Engineer: What is the starting design, and how does it sit?

Analyst: It is a nanobody against an antibiotic biosynthesis monooxygenase from an Actinomycetes bacterium. All structures and outcomes here are computed, and none is measured.

Engineer: The target sequence is: MRPDDSVVLIAWHANPFRGDKFEDAWRPAAAAAIDYGATYWALLRSKDDPLDFIQVAAFREKVDFERYWYSEEISEARAEAMGLFQVPVLPIWLRAVDAGELTPDVSEAAAE

The starting nanobody, numbered sequentially, is: EVQLVESGGGLVQAGGSLRLSCVASGISLAGAYLAWYRQPPGNERDWVATIEGDRIGYADSVKGRFTVSRDNAKNTLYLQMNSLEPEDTATYYCWDDEYSIWGQGTLVTVSS

Computed backbone of the complex, before any changes:
């Protein structure tokens, strides 16, 4: 994730007793964002309410998310998952102001 | 052939009550994971209630007003809707997890 990336947040609310099934069903669909040009992706599950999930994806341009979201692959995945979540998702669009992560260890960097 | 058929929709005044039925054929509803969804005009489907065995869940917007139940002898899922509001106007669908099938829906219109 880089400054000025277009970031989408999607709040998923699994149906009662289907949190684990939703996680298993949606994990590969969330990961597939990388194949459509995502520079970052995550699927996060709330520790406070195990039915709640946050999907994060970062793209250089909003059109790349639209290619992902409306692709045949992801449209089919959403249709298959429809009975596992509670409400329609509405993506929230954000501009990455900044982001960071731990630097790889020195031995891995020296190998480059 | 597995089939779900909803019925019991109609026009009702605000504050009124309706009971919806979903009759199943080709599958047994005993112990099944079943849900009611609704689709307001111009919107996507929203989860309403779930029943699986003895476990029941409700959307916050309907808690205390709606009751889901099942009659195994009639192979029928019910949704008792009380204290209806105009916001409850929607096509109501039943859904079965095992076969991932939906009924055709029954329209509920709540007038002010």
């Amino acid at each position: 994730m880089r400054p000025d990336d277009s970031v989408v947040l999607i709040a998923w609310h699994a149906n009662p007793f289907r949190g684990d099934k939703f996680e298993d069903a949606w994990r590969p669909a969330a990961a597939a964002a990388i194949d459509y040009g995502a520079t970052y992706w995550a699927l996060l599950r709330s520790k406070d309410d195990p039915l709640d999930f946050i999907q994060v994806a970062a793209f250089r341009e909003k059109v790349d998310f639209e290619r992902y979201w409306y692709s045949e692959e992801i449209s089919e995945a959403r249709a298959e998952a429809m009975g596992l979540f509670q409400v329609p998702v509405l993506p929230i669009w954000l501009r990455a102001v900044d982001a960071g992560e731990l630097t790889p260890d020195v031995s891995e960097a020296a190998a480059e | 052939e597995v089939q779900l058929v909803e019925s019991g929709g109609g026009l009702v005044q605000a504050g009124g009550s309706l009971r919806l039925s979903c009759v199943a054929s080709g599958i047994s509803l005993a112990g099944a994971y079943l849900a009611w969804y609704r689709q307001p005009p111009g919107n996507e489907r929203d989860w309403v209630a779930t029943i699986e065995g003895d476990r029941i869940g409700y959307a916050d917007s309907v808690k205390g007003r709606f009751t889901v139940s099942r009659d195994n002898a009639k192979n029928t899922l019910y949704l008792q809707m009380n204290s209806l509001e105009p916001e409850d106007t929607a096509t109501y669908y039943c859904w079965d997890d095992e076969y991932s099938i939906w009924g055709q829906g029954t329209l509920v219109t709540v007038s002010s």

Analyst: The binder's Y33, T50, E52 and R55 gather around the target's P16–F17–R18 loop, and its D97 pairs with the target's R18 and K21. Framework residues Y37, W47 and W102, with W95 of CDR3, cover the target's N15 and its stretch from M82 to Q86. This design is our initial reference.

Engineer: Does Y33L/T50I cost us any binding?

Analyst: Yes, the predicted loss is large. In the reference, Y33 in CDR1 hydrogen-bonds to the target's P16 backbone and lies against F17 and R18, while T50 in CDR2 touches F17. Both substitutions remove a hydroxyl, but with no reliable pose, neither can be singled out.

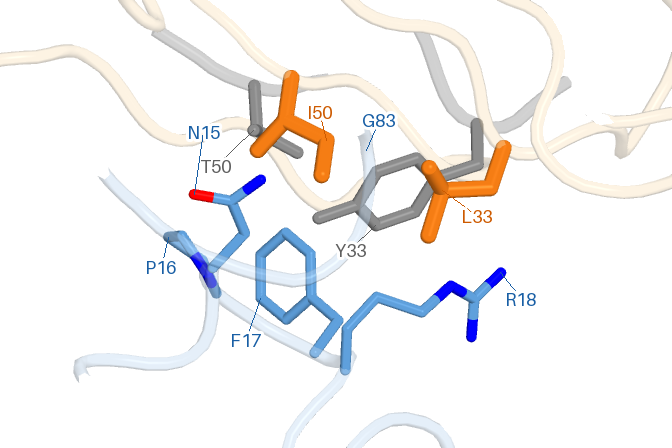
Y33L/T50I near the target's N15–R18 and G83, with old side chains gray, new ones orange and target residues blue. These views use one predicted model apiece and draw its polar contacts as dashes; the text counts only contacts that most of the models share.

Engineer: How would you classify the effect of Y33W/R55Y?

Analyst: Predicted binding is sharply decreased. The binder's Y33 and R55 both rest on the target's F17. Bulkier rings might crowd that spot, though the variant has no dependable placement to confirm it.

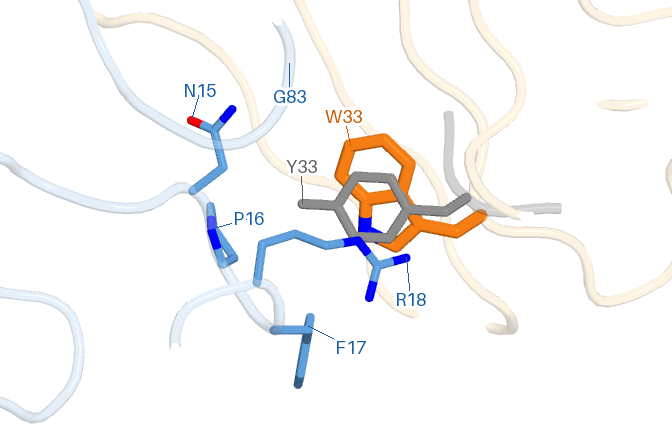
Y33W beside the target's N15–R18 and G83.

Engineer: Does E52T/W95R hurt or help?

Analyst: It hurts badly in the prediction, leaving no convincing pose. Threonine cannot keep E52's salt bridge to the target's R18, and arginine puts a charge where W95's flat ring covers the target's G83. Either could be responsible.

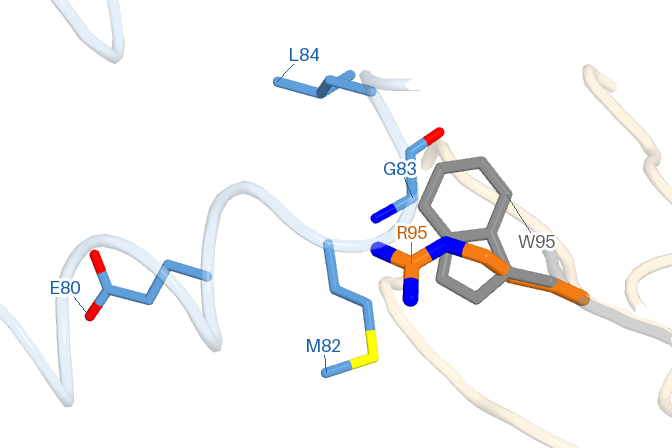
W95R laid onto the reference pose, near the target's E80 and M82–L84.

Engineer: I'm worried T50W/R55G might wreck binding. Should I be?

Analyst: Yes, binding is predicted to worsen greatly. Both CDR2 residues touch the target's F17; one becomes much larger and the other loses its side chain. That may spoil the fit around the ring, but the docking is too uncertain to tell.

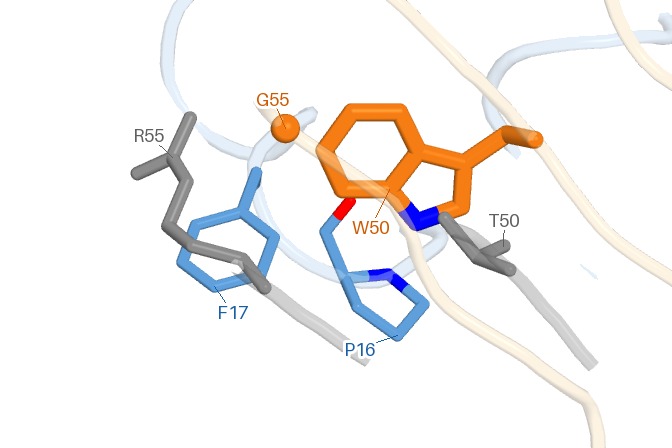
T50W/R55G by the target's P16 and F17.

Engineer: Does Y33A/G57F make the association less stable?

Analyst: Yes, far less stable in the model, with no settled pose. Alanine gives up most of Y33's reach toward the target's loop, and phenylalanine adds bulk where G57 in CDR2 only grazes the target's P16.

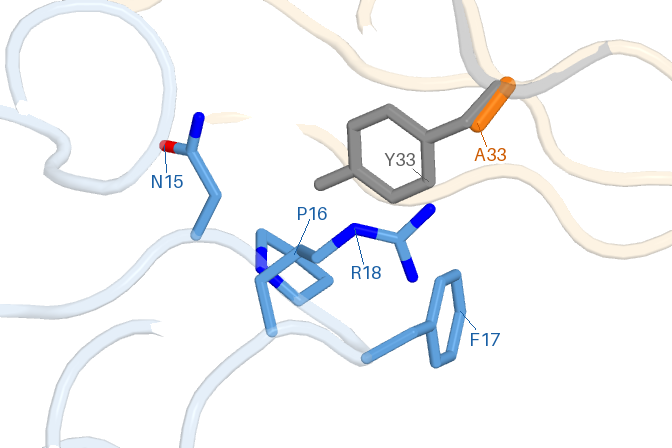
Y33A laid onto the reference pose, beside the target's N15–R18.

Engineer: Following Y33W/G57H, how does the binder compare with the reference?

Analyst: It is expected to bind much worse, and cannot be placed reliably. Both tryptophan variants at binder position 33 fare poorly, hinting at limited room beside the target's F17 and R18, although each carries another substitution.

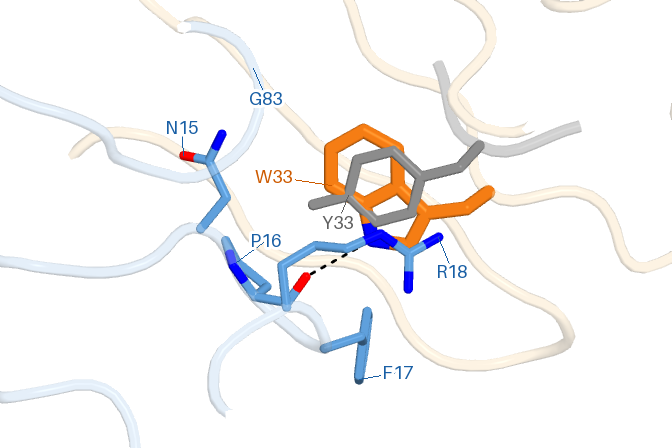
Y33W near the target's N15–R18 and G83.

Engineer: Does Y33F/D97V cost us anything?

Analyst: Yes, much of the predicted binding, and the pose becomes uncertain. Phenylalanine keeps the ring but lacks the hydroxyl that bonds to the target's P16. Valine removes the CDR3 charge that pairs with the target's R18 and K21, plausibly the heavier loss.

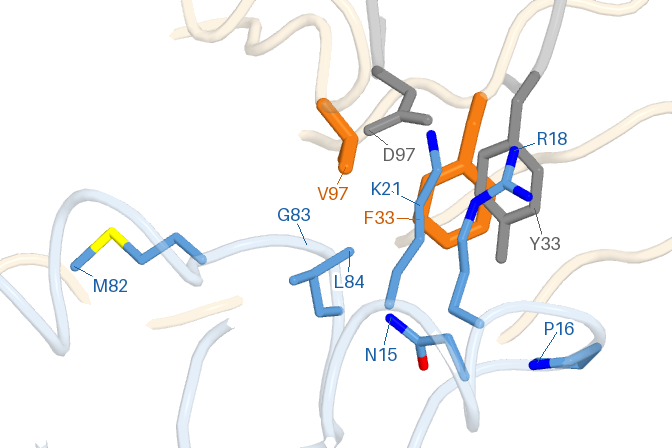
Y33F/D97V with target residues including P16, R18 and K21.

Engineer: How would you classify T50L/D97E?

Analyst: Predicted binding is decreased. The binder's E97 keeps the salt bridges, and L50 touches the target's P16 as well as F17. However, the binder's R55 now sits near the target's R18, and repulsion between them may outweigh the added packing.

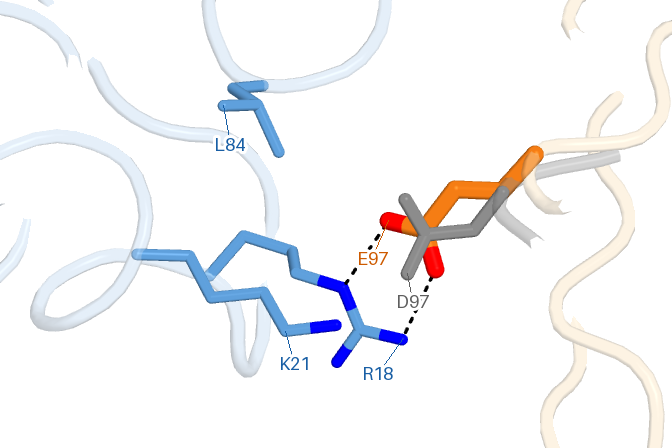
D97E with the target's R18, K21 and L84.

Engineer: Does A30D/G53D hurt or help?

Analyst: Neither, as modelled. These CDR1 and CDR2 positions make no lasting contact with the target before or after, so the new charges have no evident partner. The starting design remains the reference.

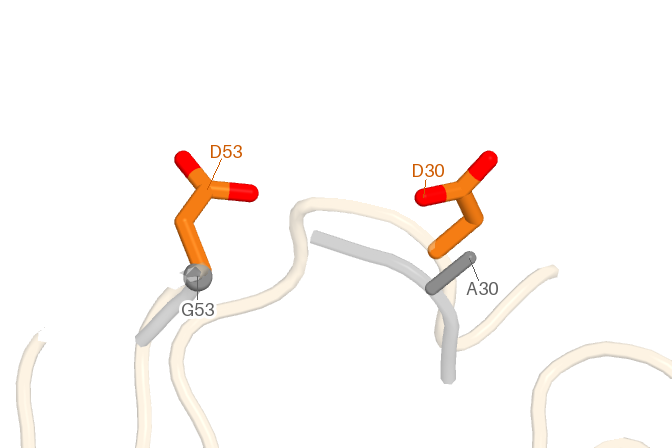
A30D/G53D, with no target residue close enough to draw.

Engineer: Should I worry about Y33L/G57E?

Analyst: No, it is predicted to enhance binding, and both substitutions enter the reference. L33 loses the hydrogen bond to the target's P16 but still lies against F17 and R18. E57 packs against P16 and F17, as glycine hardly could. The binder's T50 gains a hydrogen bond to the target's N15 and its E52 reaches F17, while W47 leaves N15.

Y33L fares poorly alongside T50I, so its company matters. Isoleucine could not make that new N15 bond, which may explain the difference.

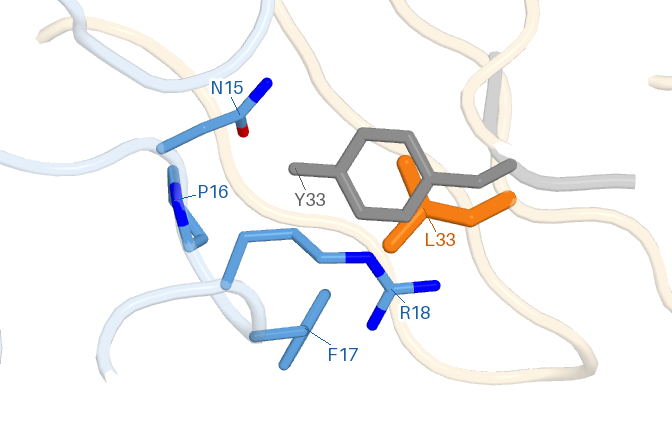
Y33L against the target's N15–R18.

Engineer: Does A30D/S100N make the association less stable?

Analyst: No, the computed association becomes more stable, and this pair is carried forward too. S100 in CDR3 has no persistent contact, whereas the longer asparagine hydrogen-bonds to the target's E80, including its backbone. D30 still touches nothing and made no apparent difference alongside G53D, so N100 is the likelier contributor.

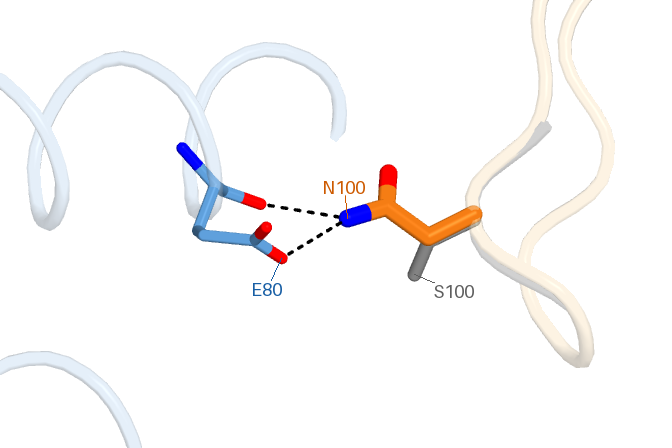
S100N beside the target's E80.

Engineer: Following L33V/R55W, how does the binder compare?

Analyst: It is predicted to bind far worse than the reference. The shorter valine keeps the target's R18 but loses F17, while W55 touches F17 as arginine did. The binder's W47 gains a hydrogen bond to the target's N15, so the thinner cover on F17 is the more plausible problem.

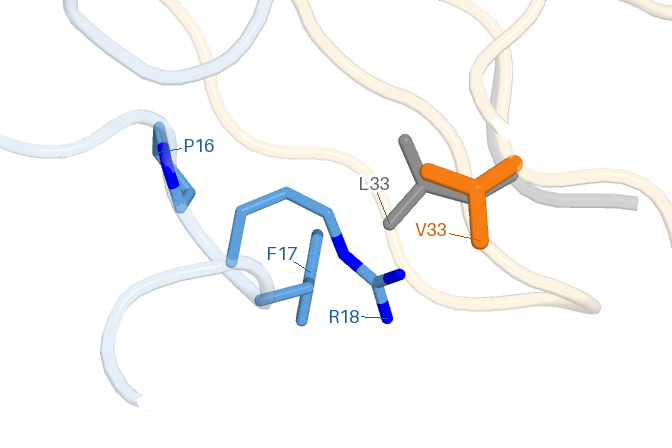
L33V near the target's P16, F17 and R18.

Engineer: Does E52A/W95F cost us anything?

Analyst: Yes, a large predicted loss, with no trustworthy pose. Alanine removes E52's salt bridge to the target's R18, and phenylalanine offers less surface than W95, which now spans the target's G83 and L84.

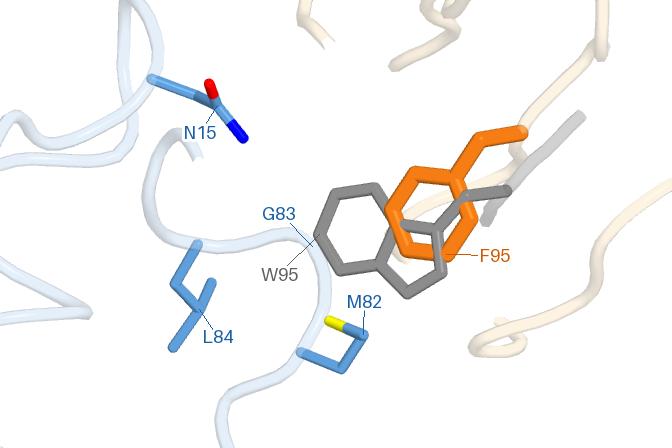
W95F near the target's N15 and M82–L84.

Engineer: How would you classify A35L/N100F?

Analyst: Predicted binding is greatly decreased, and the placement is unresolved. A35 in CDR1 just brushes the target's N15, so leucine may not fit. Phenylalanine's side chain also cannot replace N100's hydrogen bonding to the target's E80.

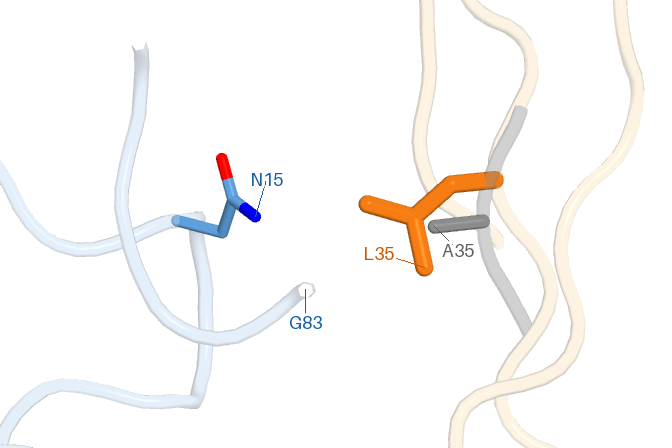
A35L near the target's N15 and G83.

Engineer: Does E52D/D97N hurt or help?

Analyst: It hurts severely in the model, and no clear pose emerges. Although both substitutions look conservative, D52 has less reach toward the target's R18, and N97 has no charge for R18 or K21. Together they may undo the salt bridges.

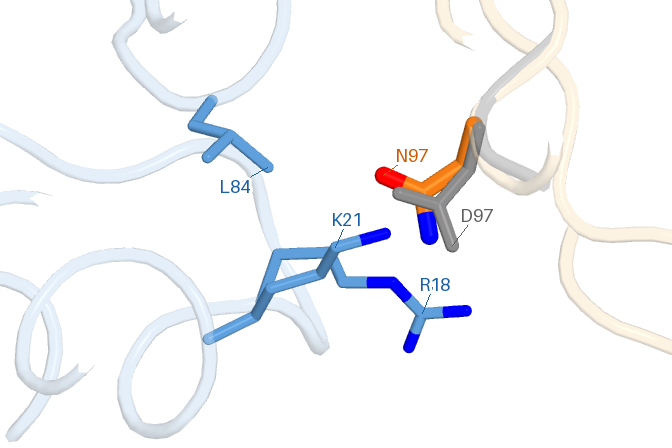
D97N laid onto the reference pose, with the target's R18, K21 and L84.

Engineer: Should I worry about L33Y/N100K?

Analyst: Yes, binding is expected to fall steeply. Tyrosine regains its hydrogen bond to the target's P16, but lysine trades E80 for a bond to the target's M82 backbone. The pose shifts, and the binder's Y37 loses its hold on the target's G83 and F85. Those lost anchors may matter more than the recovered bond.

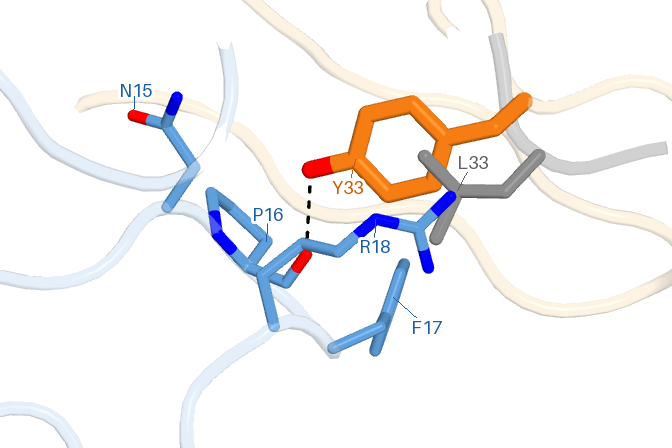
L33Y beside the target's N15–R18.

Engineer: Does R55L/D97E make the association less stable?

Analyst: Yes, much less stable by prediction. L55 still touches the target's F17 and E97 keeps the salt bridges, but position 97's backbone hydrogen bond to the target's K21 disappears. Both D97E variants do worse, suggesting aspartate fits better, though the contacts hardly explain so large a drop.

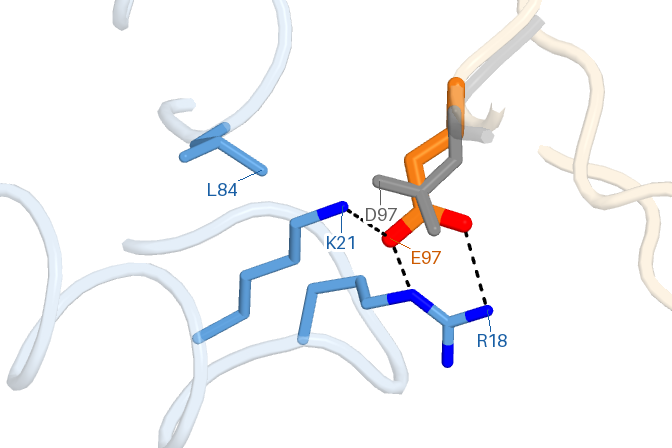
D97E near the target's R18, K21 and L84.

Engineer: Which design is best overall?

Analyst: The one carrying A30D/Y33L/G57E/S100N. It is predicted to bind far better than the start, with moderate confidence in its interface.

Its sequence is: EVQLVESGGGLVQAGGSLRLSCVASGISLDGALLAWYRQPPGNERDWVATIEGDRIEYADSVKGRFTVSRDNAKNTLYLQMNSLEPEDTATYYCWDDEYNIWGQGTLVTVSS

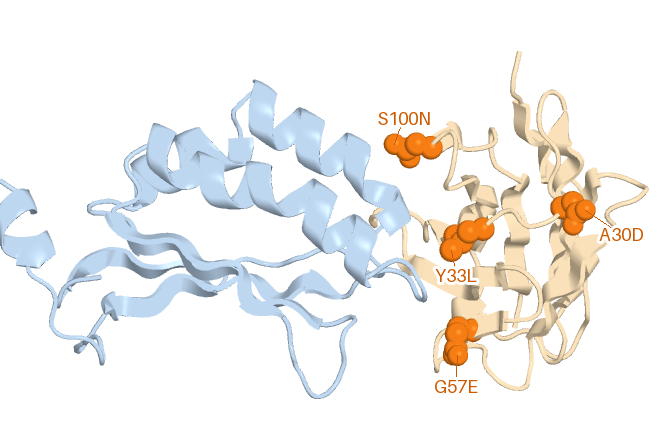
The final complex, with the target pale blue, the binder pale orange and the substituted side chains as orange spheres.

Engineer: What does this target want from a binder?

Analyst: The predictions favor close packing around the target's F17 from the binder's L33, T50, E52, R55 and E57, with T50's hydroxyl available for the target's N15. They favor acids of the right length, E52 and D97, facing the target's R18 and K21, and a neutral hydrogen-bond donor, N100, facing its E80. The binder's aromatic Y37, W47, W95 and W102 line the target's stretch from M82 to Q86, though only W95 is varied among them.

Every step changes a pair, so individual preferences remain inferences. Still, the predictions argue against removing or resizing those acids, replacing W95 or R55, adding bulk at 35 or 50, putting rings at 57, or choosing tryptophan or a short side chain at 33.